User: The target is a Tistrella protein containing a putative pyridoxamine 5'-phosphate oxidase domain. How does this 76-residue minibinder sit on it?

Target: MARLVYHEGEREAHRRFGVEDEAAEISDMVTDRLSLGVRRFIEARSIVFVTTVDGTGRPVTAFKARPDDMPGQPPLIRAADSKRLIMALQPWDDLDVLDNCLQDDIGIGLLFVDFDRRARYRVNGRCRAVDPAAIEAEMGTLWPQARALVEVTVDQAYANCPARIVRLIAAD

Starting binder: MKLTAEERYEKMFGLSAQWFDDFAKKYPDNPELVQKAFEDFINFDGMLERAHEAGRIGEEDELFAQFRMRFGVDFE

The predicted pose of the binder on its target:
């Protein structure tokens, strides 16, 4: 109980101003949209872990990375807006895993990691293969070597595992 | 000196983002603490964006109180 929390003031502020109601509604700290800070965090990542589902319903995981962080390279994943991410399937990706994302409505989990600052963010969503000609021209040409583009519709987004995980309580 | 609502939004976002960057540099050996600070930044970012979309940035004294409480600095 008293082992909380250099953030004690944060919790009190949540209670004081309709923020308490909002914090109670998002006590799981999960949302279905991406704020500006999150969109910038995602687009700055040179590494993402991708989990999806294969044809038999088993979870499978791939690693996407840029070879370096030189200026001027396109983002690994583009946040098209607060609800949509665009991911290119590049020839050097783990396509045995990532081609599963071309199936409509397939579930996907994304873990974005900033290894320098040691921060992470998670997005769960659903995939749709998109024709580059059918999306905004900037996105359709952003990755000229892409074999395919996948749109991820955001279902859940969060920084930490929400309170849905049962707290382990020592026998007191 | 009076900032517009848009200028207030941009300044609050920039200060909170800078706070997180500084926090992460201050605690290079404590990734769980940095992750908690990142969550605090993202939570504020979401509240700030919602207030901005609702046109409440110039009218929201409570956002400034939360900024002080979360980040330990006054918005001025």
């Amino acid at each position: 109980m008293a082992r909380l929390v250099y953030h004690e003031g944060e919790r009190e502020a949540h209670r004081r101003f309709g923020v308490e109601d909002e914090a109670a509604e998002i006590s799981d700290m999960v949302t279905d949209r991406l704020s500006l800070g999150v969109r910038r965090f995602i687009e700055a990542r040179s590494i993402v872990f991708v989990t999806t589902v294969d044809g038999t319903g088993r979870p499978v995981t791939a690693f996407k990375a840029r070879p370096d962080d030189m200026p001027g390279q396109p983002p690994l994943i583009r946040a098209a807006d607060s609800k949509r991410l665009i991911m290119a399937l590049q020839p050097w990706d783990d396509l045995d895993v990532l081609d599963n994302c071309l199936q409509d409505d397939i579930g996907i989990g994304l873990l974005f990691v900033d290894f320098d600052r040691r921060a992470r963010y998670r997005v769960n969503g659903r995939c749709r293969a998109v024709d580059p000609a059918a999306i905004e021209a900037e996105m359709g040409t952003l990755w000229p070597q892409a074999r395919a583009l996948v749109e991820v519709t955001v279902d859940q987004a969060y920084a930490n595992c929400p309170a849905r995980i049962v707290r382990l309580i020592a026998a007191d | 000196m009076k900032l517009t609502a848009e200028e207030r939004y941009e300044k609050m976002f920039g200060l909170s983002a800078q706070w997180f960057d500084d926090f992460a540099k201050k605690y290079p050996d404590n990734p769980e603490l940095v992750q908690k600070a990142f969550e605090d930044f993202i939570n504020f970012d979401g509240m700030l964006e919602r207030a901005h979309e609702a046109g409440r940035i110039g009218e929201e004294d409570e956002l400034f109180a939360q900024f002080r409480m979360r980040f330990g600095v006054d918005f001025e």

Advisor: The binder's second helix supplies most of the interface, from Gln35 beside target Arg120 to Asp45 beside target Ser35. Its first helix meets target Leu36 and Arg117, and the connecting loop reaches target Arg118. All structures and binding outcomes here are computed predictions, not measurements. Each change goes into the baseline, the best design so far.

User: Binder Gln35 hydrogen-bonds to target Asn160 and the backbones of Arg120 and Ala159. Should I expect Gln35 to Pro to leave binding intact, or alter it?

Advisor: Expect much worse binding. The mutant cannot be placed reliably on the target. Proline lacks glutamine's side-chain amide and may also distort the helix.

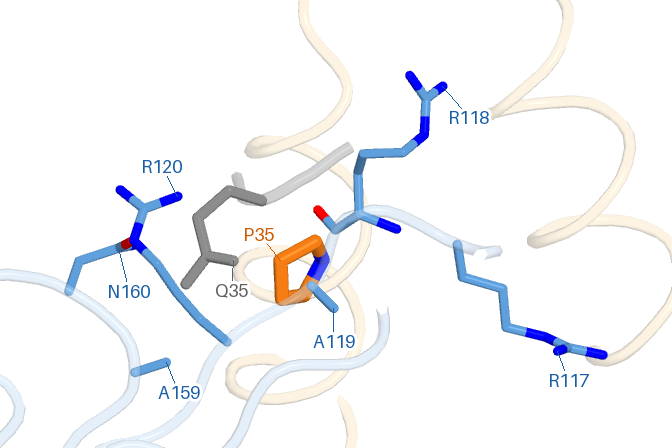
Gln35 to Pro, with the old side chain gray, the new one orange, and target residues including Arg120, Ala159 and Asn160 blue. Here and below, any dashes link polar atoms that lie close in one sampled model; the discussion ignores those that don't recur across predictions.

User: Binder Asp45 hydrogen-bonds to target Ser35 and the Gly37 backbone. Would Asp45 to Asn strengthen the grip?

Advisor: No, the predicted grip is far weaker, with no dependable binding arrangement. Asparagine is similar in size but neutral, suggesting that negative charge matters here, at the start of a target helix.

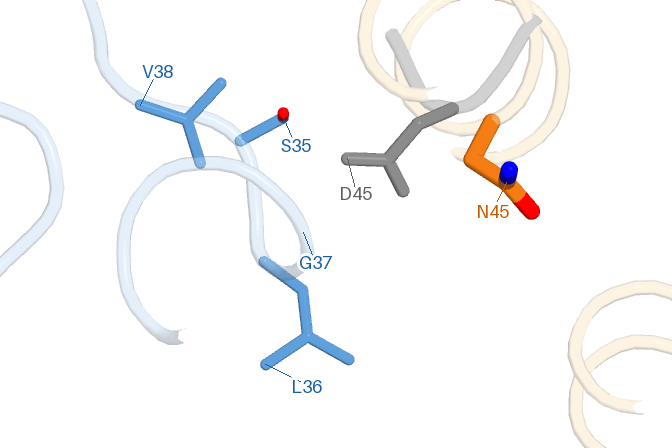
Asp45 to Asn, beside target Ser35 and Gly37.

User: Binder Phe13, in the first helix, rests against target Leu36, Gly37 and Arg40. Is binding diminished in the Phe13 to Val mutant?

Advisor: No, predicted binding is greatly enhanced, and this becomes the baseline. Valine touches only Leu36, but the binder shifts, adding packing of its Tyr9, Asp21 and Asp45 against target Leu36, Arg117 and Ser35, respectively. The bulky ring may have prevented this fit.

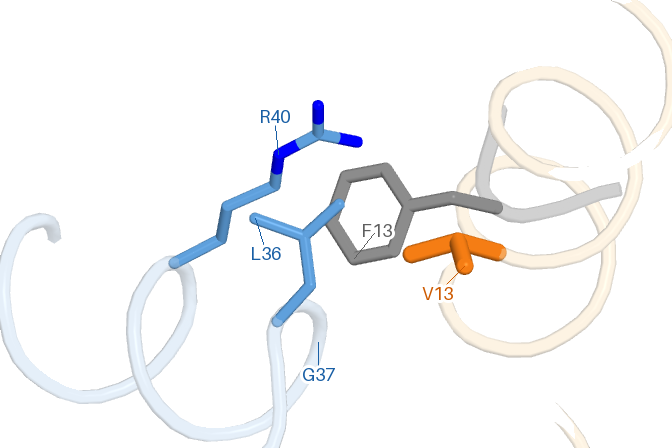
Phe13 to Val, beside target Leu36, Gly37 and Arg40.

User: Binder Asp45 now also bonds to the target's Val38 backbone. With Asp45 to Glu, would the complex be more or less stable?

Advisor: Much less stable, by prediction, and its geometry is uncertain. Glutamate keeps the charge, so its extra carbon probably misplaces the carboxylate.

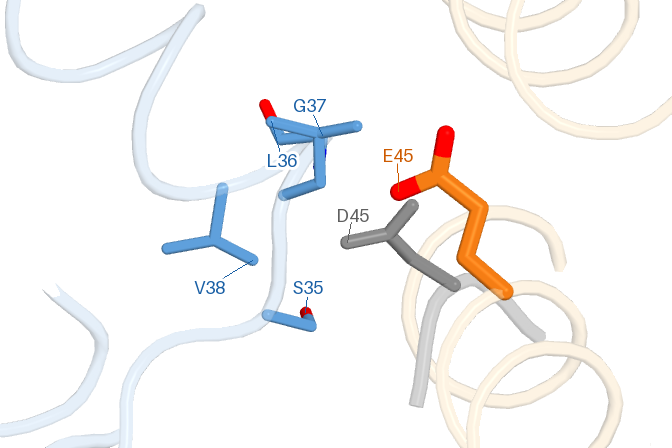
Asp45 to Glu, beside target Ser35, Gly37 and Val38.

User: Binder Phe44, in the second helix, has no consistent target contact. If the baseline acquires Phe44 to His, which way would binding move?

Advisor: Sharply downward, the prediction says, with no trustworthy placement. Direct contacts don't explain this; the hydrophobic ring may support the binder's own fold.

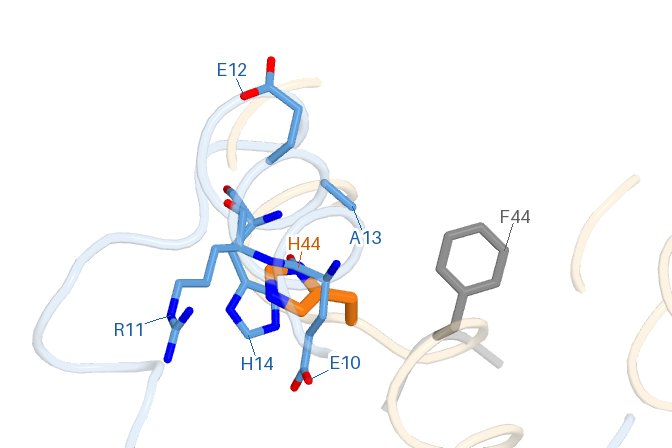
Phe44 to His, with target Glu10 through His14.

User: Binder Val13 touches target Leu36. What is the expected outcome of Val13 to Leu?

Advisor: Greatly diminished binding is expected, and no clear docking emerges. Leucine is also hydrophobic, so its extra length is the likely problem.

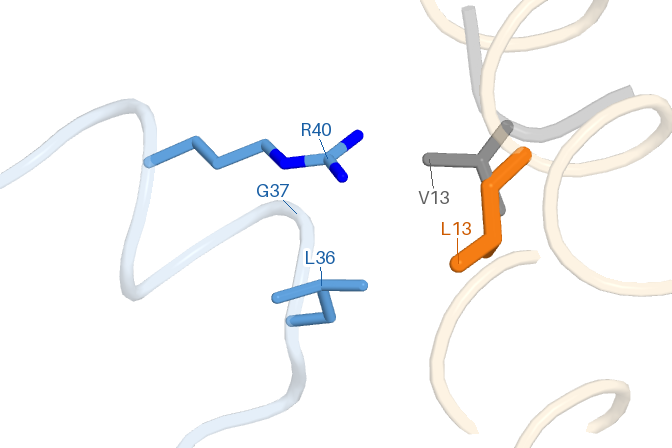
Val13 to Leu, with target Leu36, Gly37 and Arg40.

User: Binder Asp45 holds target Ser35, Gly37 and Val38. Should I expect Asp45 to Gln to leave binding intact?

Advisor: No, expect it to be far worse. Glutamine lies against Gly37 without the hydrogen bonds, and the binder moves, its Phe41 losing contact with that glycine. A longer, neutral side chain apparently cannot anchor this spot.

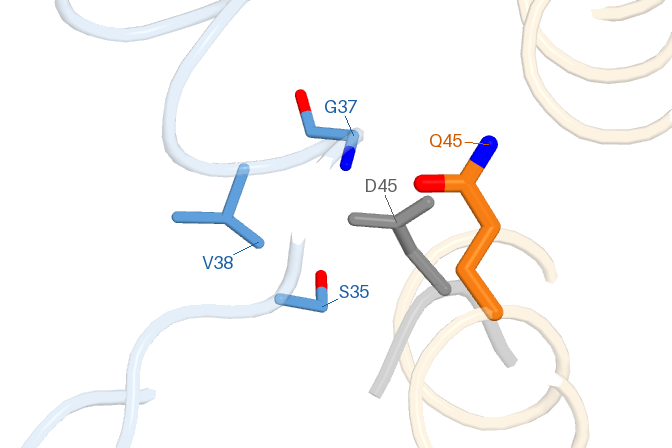
Asp45 to Gln, beside target Ser35, Gly37 and Val38.

User: Binder Leu33, in the second helix, makes no persistent target contact in this baseline. Would Leu33 to Trp strengthen the grip?

Advisor: No, modelled binding stays roughly where it was, so leucine remains. Tryptophan reaches target Gly9 and Glu10, while binder Phe23 and Tyr27 gain contacts with target Glu12. Extra contacts alone need not improve a design.

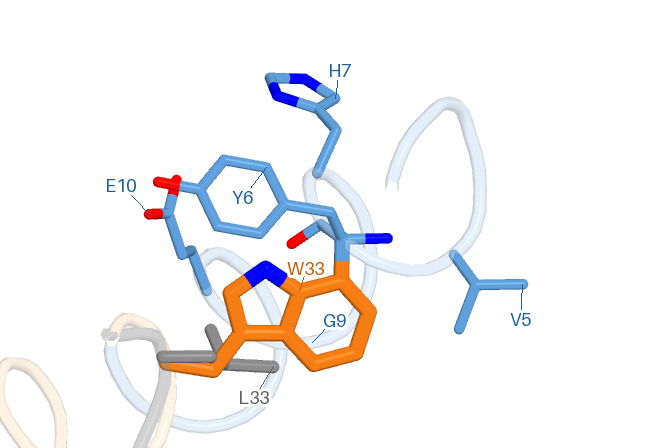
Leu33 to Trp, beside target Tyr6, Gly9 and Glu10.

User: Binder Glu60 sits in a loop with no regular target partner. Is binding diminished in the Glu60 to Met mutant?

Advisor: Yes, predicted binding falls steeply. Methionine finds no partner either, but the binder shifts and its Glu53 loses a salt bridge to target Arg33. The effect seems indirect, and its cause is unclear.

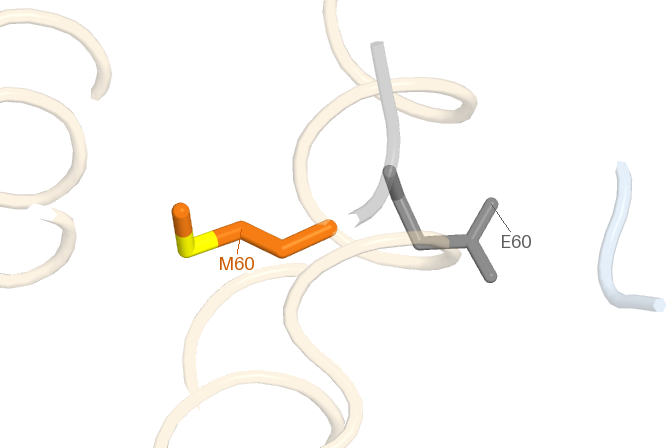
Glu60 to Met, with no target residue near enough to draw.

User: If Asp45 to Phe replaced the binder's link to target Ser35, Gly37 and Val38, would the complex be more or less stable?

Advisor: Far less stable in the prediction, without a well-defined arrangement. The ring cannot reproduce aspartate's hydrogen bonds and probably crowds the target backbone.

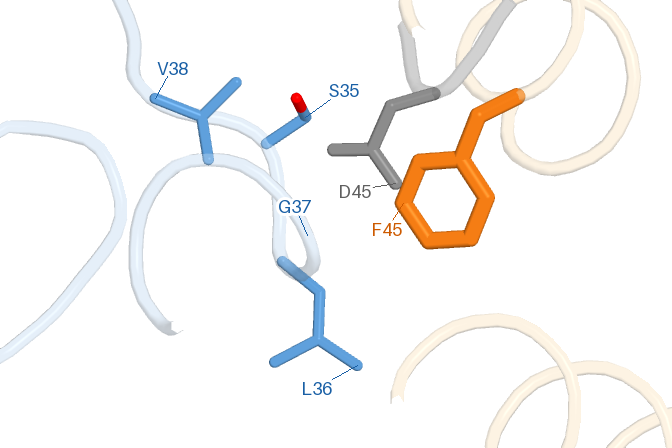
Asp45 to Phe, with target Ser35 through Val38.

User: Binder Ala24, in the first helix, sits against target Arg117. With Ala24 to Trp, which way would binding move?

Advisor: A long way down, as modelled. Tryptophan still touches Arg117, so the contacts don't explain the drop, though its bulk may fit poorly.

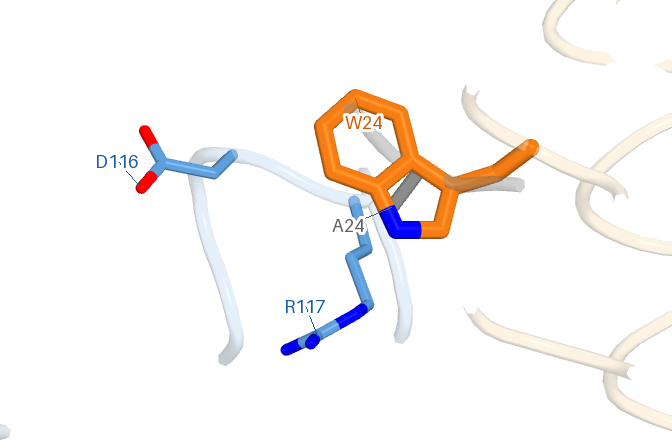
Ala24 to Trp, beside target Asp116 and Arg117.

User: Binder Ile42, in the second helix, nestles against target Val38 and Tyr121. What is the expected outcome of Ile42 to Val?

Advisor: Improved binding is expected, and Val42 joins Val13 in the baseline. Valine keeps both partners, while binder Gln35 regains hydrogen bonds to target Ala159 and Asn160, and binder Glu39 regains one to Asn160. The smaller side chain may let the helix settle better.

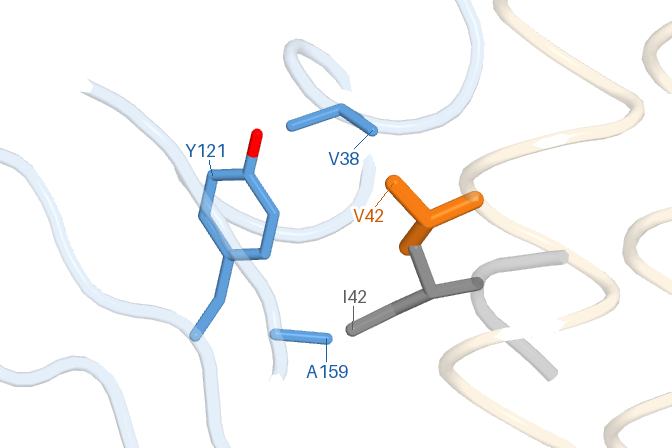
Ile42 to Val, beside target Val38, Tyr121 and Ala159.

User: Binder Asp45 still bonds to target Ser35, Gly37 and Val38. Should I expect Asp45 to Ser to preserve binding, or alter it?

Advisor: Expect a large turn for the worse. Serine keeps the bonds to Ser35 and Gly37 but loses Val38, and binder Trp19 loses contacts along the target's first helix as the complex shifts. Short and neutral, serine seems only a partial substitute.

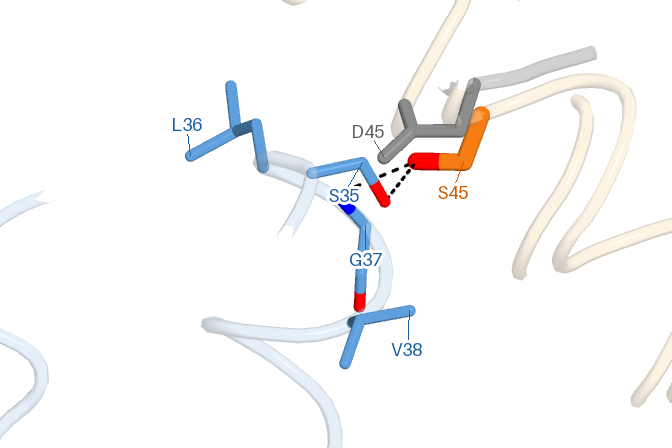
Asp45 to Ser, beside target Ser35, Gly37 and Val38.

User: Binder Gln35 bonds to target Arg120, Ala159 and Asn160. Would Gln35 to Trp strengthen the grip?

Advisor: No, the computed grip weakens greatly. Tryptophan leans on target Asn160, Cys161 and Pro162 without those hydrogen bonds, and the displaced binder again loses Trp19 contacts. Together with proline, this suggests that glutamine's amide matters.

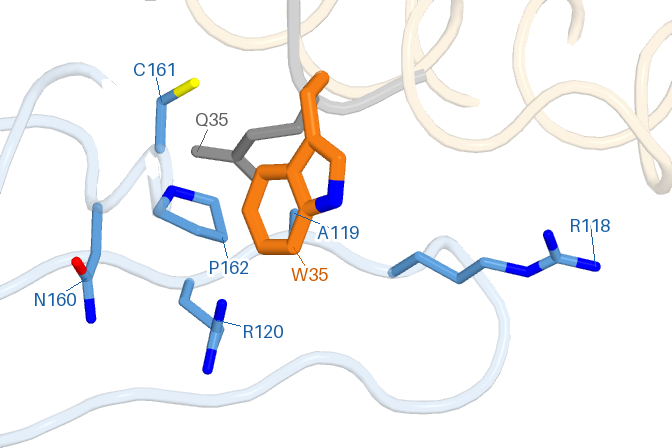
Gln35 to Trp, with target Arg120, Asn160, Cys161 and Pro162.

User: Binder Val13 still touches only target Leu36. Is binding diminished by reverting Val13 to Phe, now that Val42 is present?

Advisor: Yes, predicted binding is diminished. The ring recovers target Gly37 and Arg40, but the binder moves and its Trp19 loses target Glu12, Ala13 and Phe17. Bulk here appears to cost packing elsewhere.

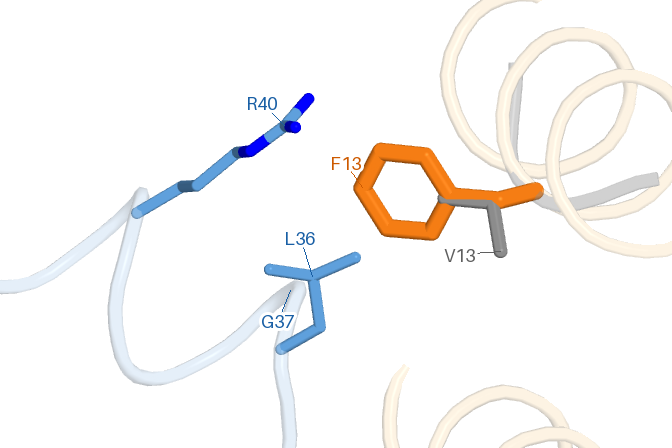
Val13 to Phe, beside target Leu36, Gly37 and Arg40.

User: Binder Pro28, in the connecting loop, hydrogen-bonds through its backbone to target Arg118. Would Pro28 to Ile make the complex more or less stable?

Advisor: About equally stable, as predicted, so proline stays. Isoleucine keeps the bond and adds packing against Arg118. The position may be tolerant because the bond comes from the backbone.

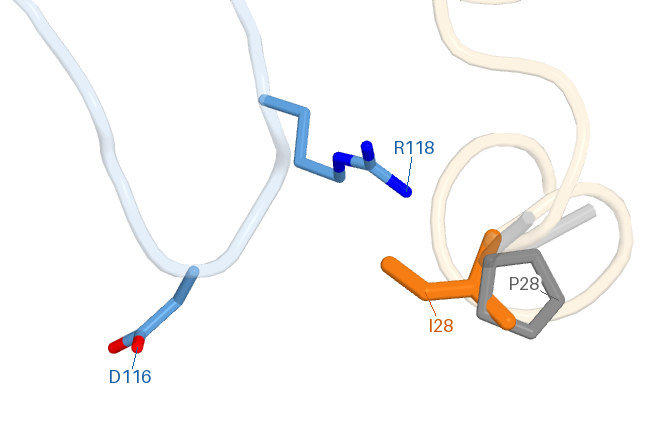
Pro28 to Ile, beside target Asp116 and Arg118.

User: Binder Phe41, in the second helix, contacts target Phe17 and Gly37. If the baseline acquires Phe41 to Ile, where would binding go?

Advisor: Steeply downward, in the prediction. Isoleucine holds neither partner, and the repositioned binder also loses Trp19 contacts. The ring's reach is probably needed to bridge these two target helices.

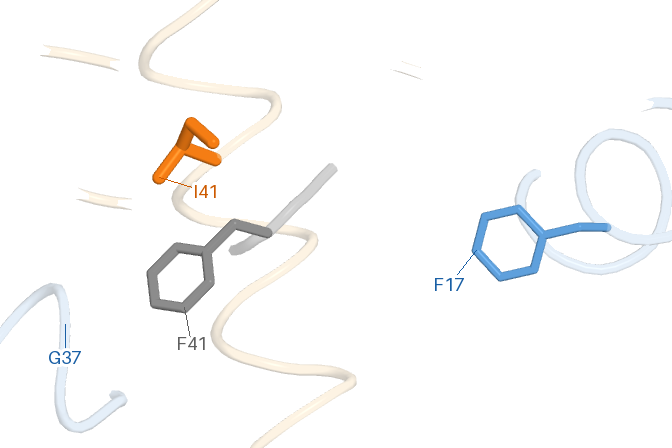
Phe41 to Ile, with target Phe17 and Gly37.

User: Binder Phe38, on the same helix, lies among target Phe41, Ala119, Arg120, Tyr121 and Ala159. What is the expected outcome of Phe38 to Val?

Advisor: Much weaker binding is expected, and the binder's placement becomes unreliable. Valine is probably too small to cover this largely hydrophobic patch.

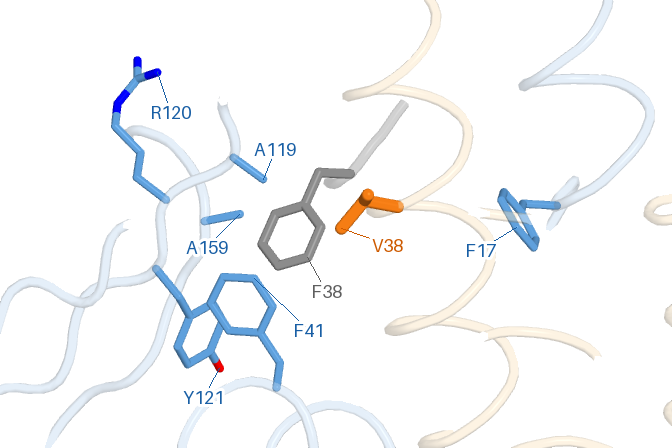
Phe38 to Val, with target Phe41, Ala119, Tyr121 and Ala159.

User: Which design is best overall, and what does this target want?

Advisor: The best carries Phe13 to Val and Ile42 to Val, and is predicted to bind far better than the start.

Final binder: MKLTAEERYEKMVGLSAQWFDDFAKKYPDNPELVQKAFEDFVNFDGMLERAHEAGRIGEEDELFAQFRMRFGVDFE

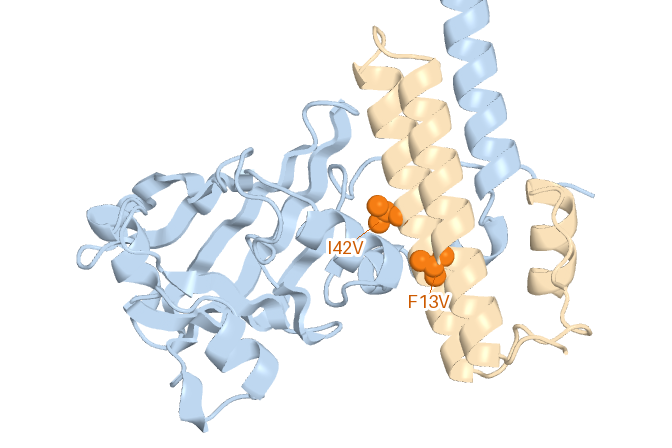
The final complex, with the target pale blue, the binder pale orange, and its changed side chains, Val13 and Val42, as orange spheres.

The predictions favor two precise polar anchors on the binder's second helix. Gln35 offers an amide to target Asn160 and the backbones of Arg120 and Ala159. Asp45 appears to cap the target helix at Gly37 and Val38, where exposed backbone NH groups suit a short, negatively charged side chain; Asn, Glu, Gln, Phe and Ser all fare far worse.

Between those anchors, the predictions favor aromatic rings at binder positions 38 and 41 over smaller branched residues. At 13 and 42 they prefer compact valine, and at 24 alanine over tryptophan. Added bulk at 28 or 33 brings contacts without a clear gain. They also argue against treating residues as free to change just because they lack target contacts, since replacing binder Phe44 or Glu60 is costly even when neither has a consistent partner.